Substitutions in a minibinder against a Luteibacter yeojuensis HTH araC/xylS-type domain-containing protein

Target, the HTH araC/xylS-type domain-containing protein: MSGARPGGLGPWRLQIAQQALHPELPAGTAILAAARACGISRVHFSRMFKASMGMSPRRWHLQRRVLHAQRLLETTSASLTDIASQCGFCDQSHFTRVFRRVCHAPPGMWRKAASERLFPTHLEETA

Starting binder: MVELLKELARKVKDPTIIRYVVLGLGTGSPKYKKKGIKLLKEYKEKNPDPNNEYVDELIKELEQ

The predicted pose of the binder on its target:
Amino acid sequence: MSGARPGGLGPWRLQIAQQALHPELPAGTAILAAARACGISRVHFSRMFKASMGMSPRRWHLQRRVLHAQRLLETTSASLTDIASQCGFCDQSHFTRVFRRVCHAPPGMWRKAASERLFPTHLEETA
Amino acid sequence: MVELLKELARKVKDPTIIRYVVLGLGTGSPKYKKKGIKLLKEYKEKNPDPNNEYVDELIKELEQ
Repeated sequence: MSGARPGGLGPWRLQIAQQALHPELPAGTAILAAARACGISRVHFSRMFKASMGMSPRRWHLQRRVLHAQRLLETTSASLTDIASQCGFCDQSHFTRVFRRVCHAPPGMWRKAASERLFPTHLEETA
Repeated sequence: MVELLKELARKVKDPTIIRYVVLGLGTGSPKYKKKGIKLLKEYKEKNPDPNNEYVDELIKELEQ
């Protein structure tokens, strides 16, 4: 296996790529920006990123976007439409479908479950 | 652009600076360009260094 890291991004390109794959951006925009910043074609970028990270840039970026959405659901009162936009999804329907697939729960239920852990709906301490 | 970003990545330890400069140049978005310029100017003020010419060139690129 000549080239133990021959297809991978070097350290500075990997750092640049991870920053360009920002969770606020749509995937196509983020991947194009990352490839451009690394000075390589999108096809070569995807192959080299996978060699370095063990997964495609699209899959890696999706995980970051979902984690960002989880944080927003847990720490803000932003609407699902706003969260979808802030995480680079084209609309709330697309966001909900992806979120449910990755997190195994709809975003609204995710927020409700997180809220109930912090602010229980019944008042056990005051009886 | 690529050589300037390489220099940035090697010399700057703050990933927020790297992020917005890369996004500004990579996407062309005015939002990211403005934030990248602001962060680079603040970096220069806090880190005076005769070898910061690459920072001036990055600001110039972002201002286009």

All structures and outcomes here are computational predictions, and none comes from an assay.

Mutant 1. Combining p.Lys6Met and p.Ala9Arg in binder helix 1 is likely a large setback. In the starting design, which is the current lead, both residues rest against target Trp12, and Ala9 also meets target Ile16. The mutant cannot be placed reliably on the target. Arginine may overfill the space that alanine occupies, although the two substitutions are not separated.

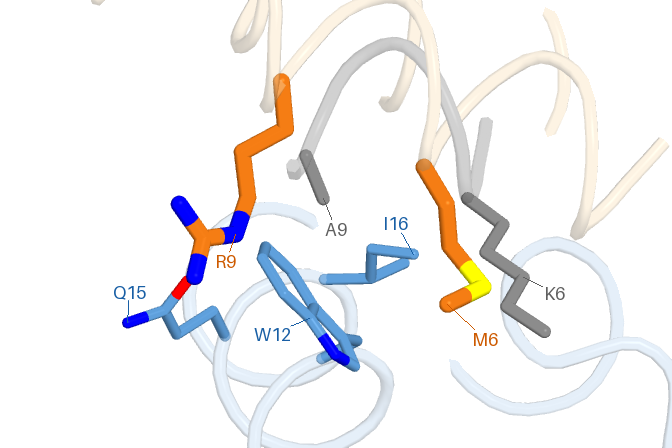
Binder p.Lys6Met and p.Ala9Arg, with old side chains in gray, new ones in orange, and target Trp12, Gln15 and Ile16 in blue. Dashes in these pictures mark polar contacts in a single prediction; only those that persist from model to model count as bonds in the text.

Mutant 2. If the binder undergoes p.Arg19Asn in helix 2 and p.Lys31Leu in helix 3, its complex is predicted to form far less readily. Binder Arg19 hydrogen-bonds to target Gln19 and lies against target His22, while binder Lys31 forms a salt bridge with target Glu24. No dependable arrangement emerges afterwards, perhaps because asparagine lacks the reach or leucine the charge.

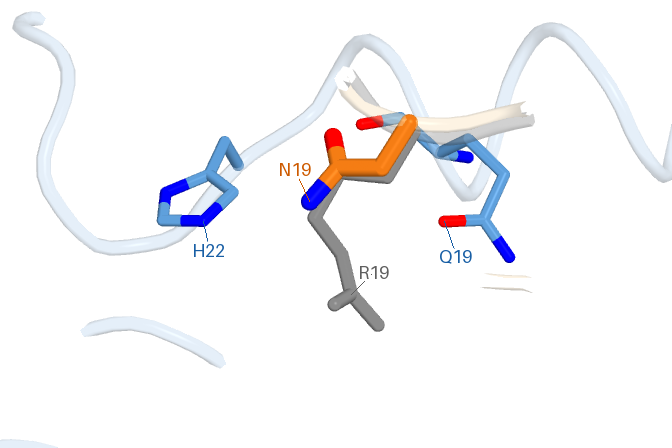
Binder p.Arg19Asn with target Gln19 and His22.

Mutant 3. The modelled effect of p.Arg19Phe and p.Leu23Ile, both in helix 2, is to keep affinity about the same, and neither is retained. Phe19 gives up the hydrogen bond but lies against target Gln19, His22 and Leu25. Ile23 keeps target Ala20 and exchanges His22 for Leu25. Packing shifts elsewhere too, and gains such as binder Pro15 against target Gln19 may offset the losses.

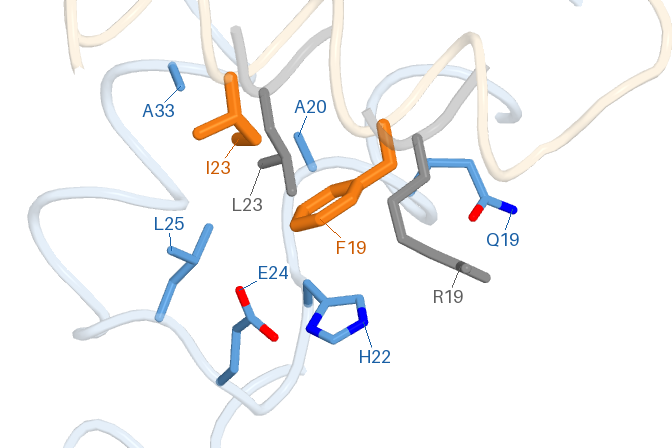
Binder p.Arg19Phe and p.Leu23Ile with target Gln19, Ala20, His22 and Leu25.

Mutant 4. With p.Val2Ile in helix 1 and p.Leu23Met in helix 2, interaction is expected to be strongly disfavoured. Val2 sits against target Trp12, whereas Ile2 only grazes target Trp12, Arg13, Cys38 and Gly39. Met23 keeps target His22 but leaves Ala20 for Leu25. Both positions stay hydrophobic, which suggests a problem of shape at one or both.

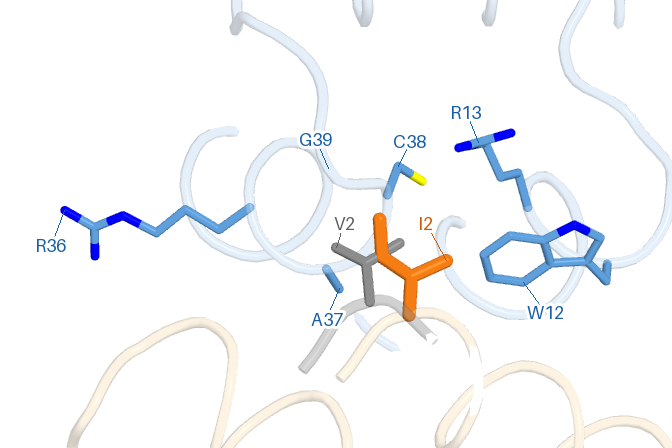
Binder p.Val2Ile with target Trp12, Arg13, Cys38 and Gly39.

Mutant 5. Introducing p.Val2Ile and p.Ala9Ile into helix 1 decreases predicted affinity. Ile2 again lacks valine's packing against target Trp12, while Ile9 adds target Gln15 to alanine's contacts. Binder Leu5 moves from target Ala37 to Ile16, and binder Ile18 loses target Gln15 and Gln19. The added bulk may alter how both helices sit.

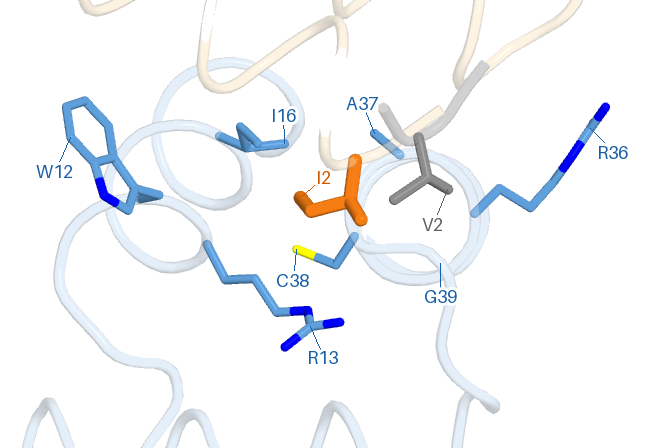
Binder p.Val2Ile with target Trp12, Arg13, Ile16, Ala37 and Cys38.

Mutant 6. The p.Lys6Arg substitution in helix 1 leaves computed affinity about level, so the current lead keeps lysine. Arginine lies against target Trp12 as lysine does. Both offer a long aliphatic stem and a positive tip, a combination that generally suits the face of an indole ring.

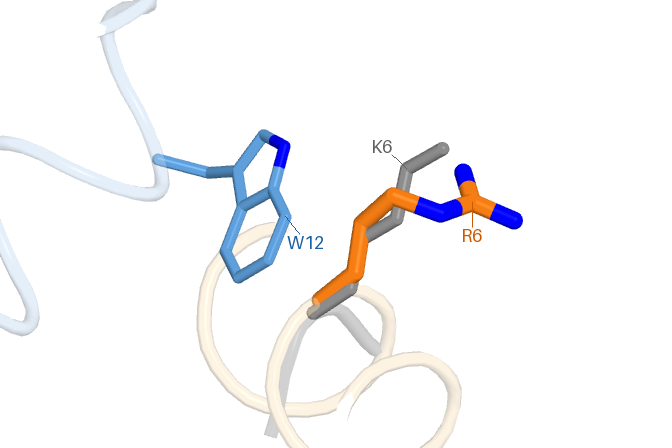
Binder p.Lys6Arg with target Trp12.

Mutant 7. Pairing p.Ile18Lys with p.Leu25Ile in helix 2 is likely a setback. Ile18 contacts target Gln15 and Gln19, whereas Lys18 engages only Gln15, with an added hydrogen bond. Binder Arg19 also loses its hydrogen bond and packing with target Gln19. Binder position 25 has no lasting target contact in either form, so the release of Gln19 is the more plausible cause.

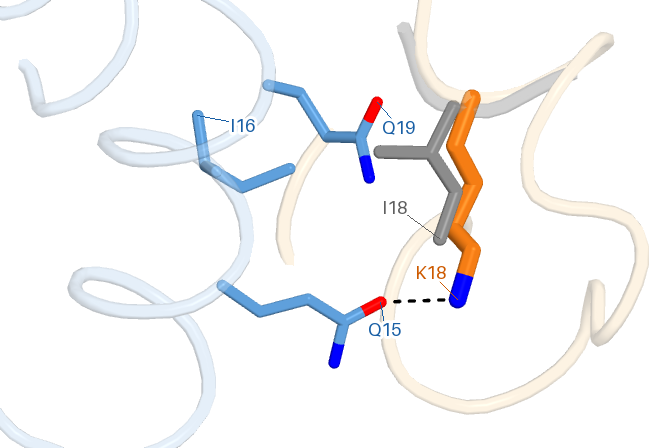
Binder p.Ile18Lys with target Gln15, Ile16 and Gln19.

Mutant 8. If the binder acquires p.Lys6Arg and p.Leu23Phe, the complex is expected to form much less readily. The current lead sets Lys6 against target Trp12 and Leu23 against target Ala20 and His22, but the mutant's placement is uncertain. Because p.Lys6Arg alone is neutral, suspicion falls on phenylalanine, whose rigid ring may not fit there.

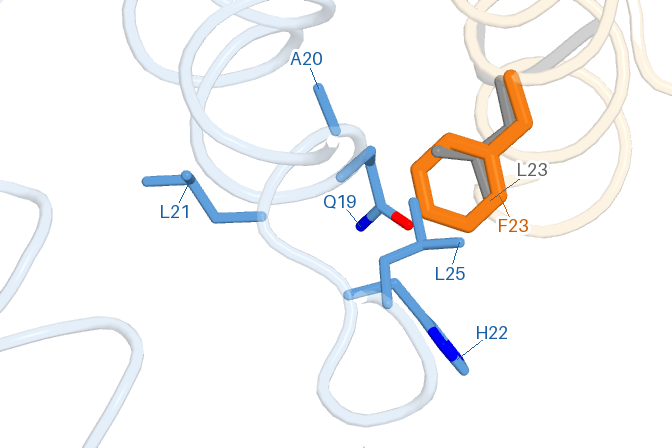
Binder p.Leu23Phe with target Ala20, His22 and Leu25.

Mutant 9. The effect of p.Lys6Leu in helix 1 and p.Val22Leu in helix 2 is to lower predicted affinity sharply. Val22 nestles against target Ile16 and Ala20, and Lys6 against target Trp12; the mutant yields no trustworthy complex. Leucine may be too long at position 22 or a poor partner for tryptophan at position 6.

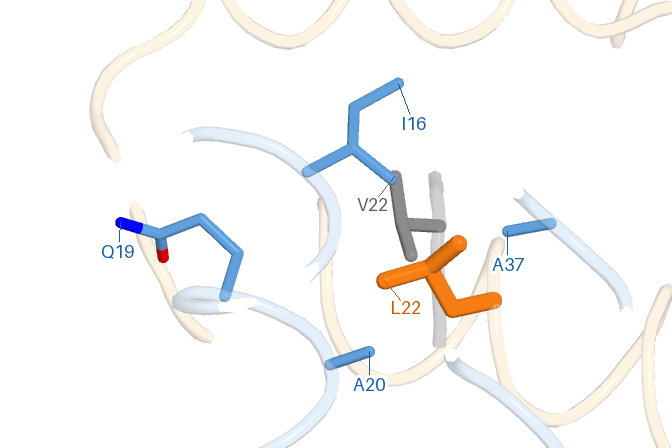
Binder p.Val22Leu with target Ile16, Gln19, Ala20 and Ala37.

Mutant 10. Under p.Ala9Gly in helix 1, the modelled interaction is heavily disfavoured. The alanine methyl group fits against target Trp12 and Ile16, while glycine merely brushes target Gln15. Removing the methyl probably leaves a gap at this hydrophobic patch, and glycine may also loosen the helix.

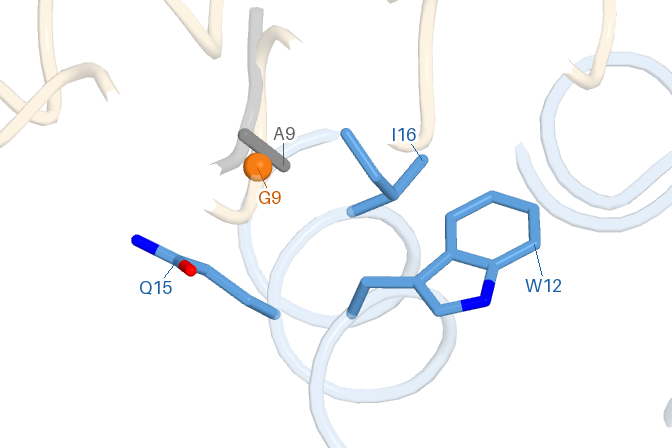
Binder p.Ala9Gly with target Trp12, Gln15 and Ile16.

Mutant 11. Introducing p.Lys6Glu into helix 1 reduces computed affinity. Glu6 still lies against target Trp12, but binder Ile18 loses target Gln15. Since arginine is tolerated here, the charge reversal is a reasonable explanation: a carboxylate is a poorer partner than a cation for an electron-rich ring face.

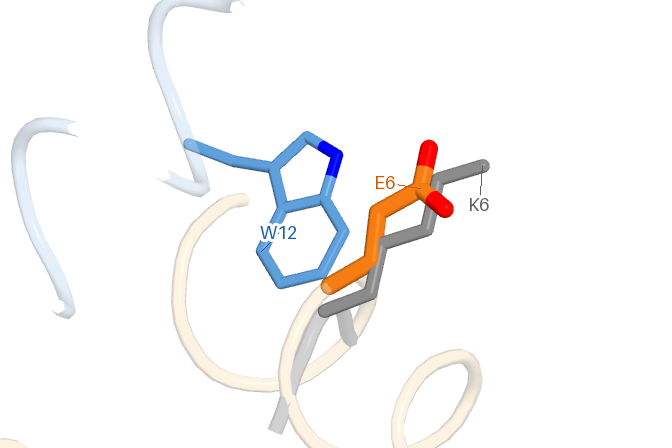
Binder p.Lys6Glu with target Trp12.

Mutant 12. The p.Arg19Ile and p.Val22Ile substitutions in helix 2 severely compromise predicted affinity. Arg19 engages target Gln19 and His22, and Val22 target Ile16 and Ala20, but their replacements cannot be located with confidence. Isoleucine removes side-chain hydrogen bonding at one site and adds bulk at the other, and either could be responsible.

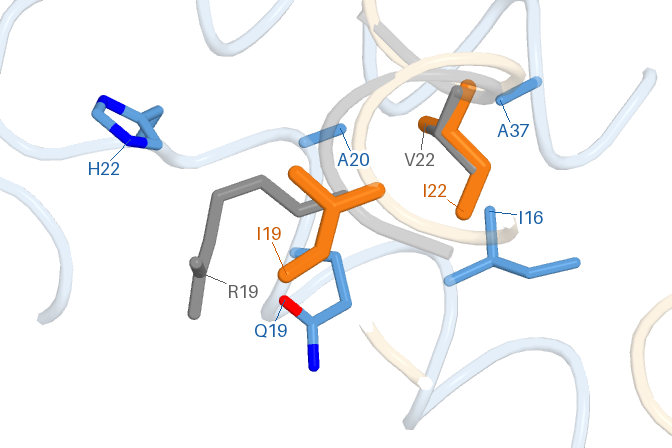
Binder p.Arg19Ile and p.Val22Ile with target Ile16, Gln19, Ala20 and His22.

Mutant 13. The helix 1 substitution p.Ala9Ser is likely neutral, and is not carried forward. Alanine's packing gives way to faint contact with target Trp12, Gln15 and Ile16, and binder Ile18 loses target Gln15 and Gln19. These contacts do not explain the tolerance, though serine is close to alanine in size and, unlike glycine, keeps a β-carbon.

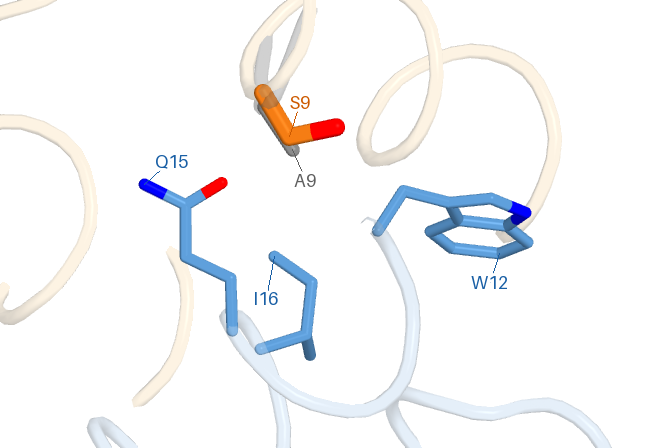
Binder p.Ala9Ser with target Trp12, Gln15 and Ile16.

Mutant 14. If the binder undergoes p.Val22Ala in helix 2, its complex is predicted to form more readily, and this mutant becomes the current lead. Where valine presses on target Ile16 and Ala20, alanine only skims them and target Ala37. Binder Leu5 now reaches target Ile16, and new hydrogen bonds join binder Arg19 to the backbone of target Gln19 and binder Tyr20 to target His22. The smaller side chain may let its neighbours settle closer.

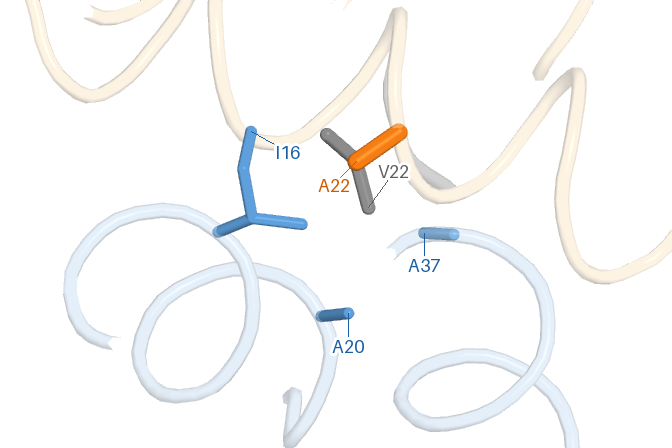
Binder p.Val22Ala with target Ile16, Ala20 and Ala37.

Mutant 15. The effect of p.Ile18Arg and p.Arg19Pro on the current lead is a steep fall in modelled affinity. Ile18 covers target Ile16 and Gln19, and Arg19 hydrogen-bonds to that glutamine's side chain and backbone. The mutant has no well-defined position on the target. Proline may distort helix 2, and arginine may bring unwelcome charge near target Ile16.

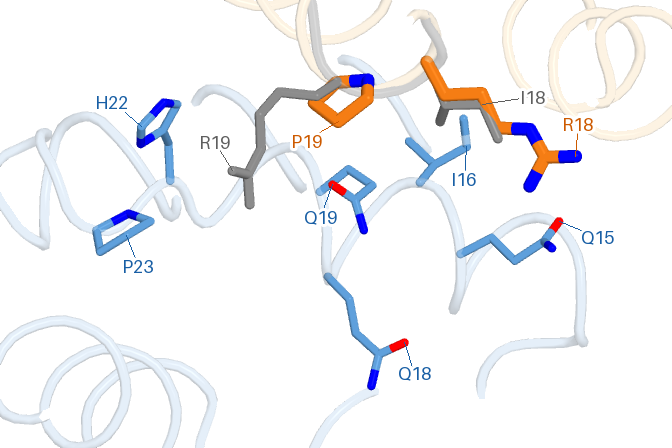
Binder p.Ile18Arg and p.Arg19Pro, superimposed on the earlier design's pose, with target Gln15, Ile16, Gln19 and His22.

Mutant 16. With p.Gly26Ala in helix 2 and p.Leu39His in helix 3, interaction is expected to be favoured, and both join p.Val22Ala in the current lead. Ala26 keeps glycine's backbone hydrogen bond to target Arg36 and adds packing against target Ala33. Binder Val2 gains target Gly39, binder Leu23 gains target Leu25, and binder Lys31 pairs with target Glu24 as in the starting design, while the binder's Tyr20 hydrogen bond is lost. Binder position 39 makes no persistent target contact before or after, so the new methyl group is the more obvious explanation, but its effect is not isolated.

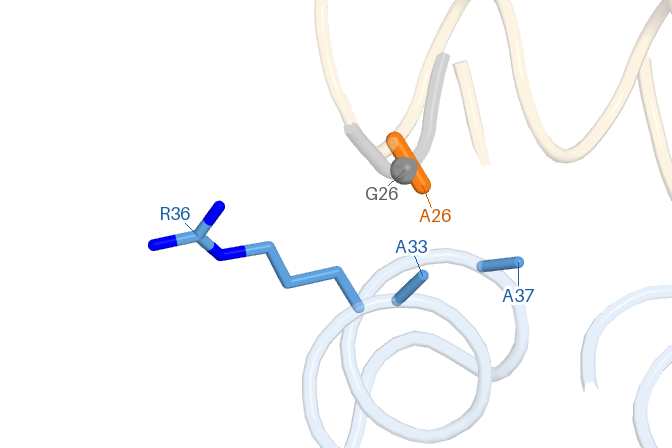
Binder p.Gly26Ala with target Ala33, Arg36 and Ala37.

Mutant 17. Introducing p.Leu5Val into helix 1 decreases predicted affinity relative to the current lead. Leu5 reaches target Ala37, whereas Val5 meets target Ile16 instead, and binder Val2 loses target Gly39. The shorter, β-branched side chain probably cannot span the distance to the end of that target helix.

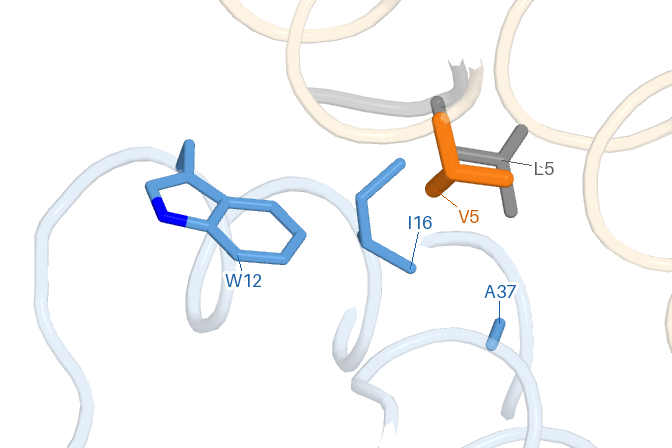
Binder p.Leu5Val with target Trp12, Ile16 and Ala37.

Mutant 18. The p.Ala9Tyr and p.Ala22Val substitutions greatly compromise computed affinity. Tyr9 keeps target Trp12 but leaves Ile16 for Pro11 and Gln15, while Val22 again presses on target Ile16 and Ala20. Binder Val2, Pro15 and Ile18 lose target Gly39, Gln19 and Ile16, respectively. Restoring valine reverses an earlier gain, and the tyrosine ring may displace the binder further.

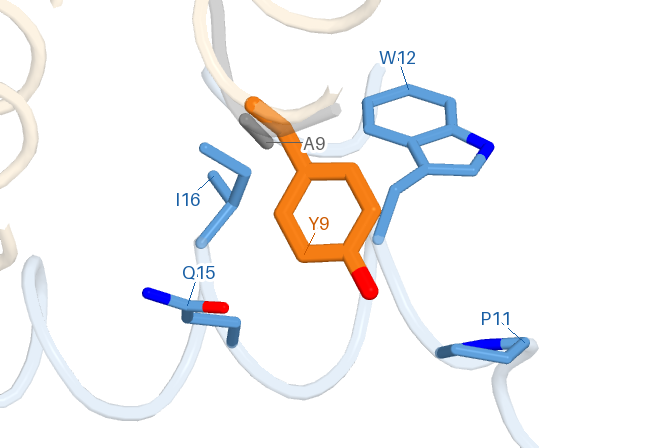
Binder p.Ala9Tyr with target Pro11, Trp12, Gln15 and Ile16.

The best design overall is mutant 16, which carries p.Val22Ala, p.Gly26Ala and p.Leu39His. It is predicted to be far better than the starting binder, and its interface is modelled with confidence.

Final binder: MVELLKELARKVKDPTIIRYVALGLATGSPKYKKKGIKHLKEYKEKNPDPNNEYVDELIKELEQ

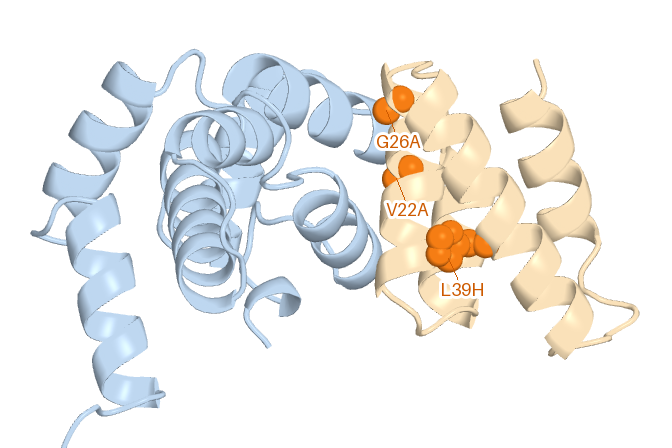
The whole final complex, with the target in pale blue, the binder in pale orange, and binder Ala22, Ala26 and His39 side chains as orange spheres.

The predictions favour small side chains at binder positions 9, 22 and 26. Alanine suits position 9, against target Trp12 and Ile16, with serine tolerated. Alanine is preferred to valine at position 22, near target Ile16, and probably suits position 26, beside target Ala33 and Arg36.

Around these, the favoured binder has Val2 against target Cys38 and Gly39, Leu5 reaching target Ala37, and lysine or arginine at position 6 on target Trp12. Aliphatic Ile18 covers target Gln15, Ile16 and Gln19, and Leu23 covers target Ala20, His22 and Leu25, supported by binder Pro15 and Tyr32, respectively. Polar links run from binder Arg19 to target Gln19 and from binder Lys31 to target Glu24, although binder Phe19 is tolerated alongside Ile23.

The predictions disfavour glycine at binder position 9, glutamate at 6 and valine at 5. On the weaker evidence of paired substitutions, they also argue against bulky residues at 9 or 22, isoleucine at 2, positive charge at 18, asparagine, isoleucine or proline at 19, and phenylalanine or methionine at 23.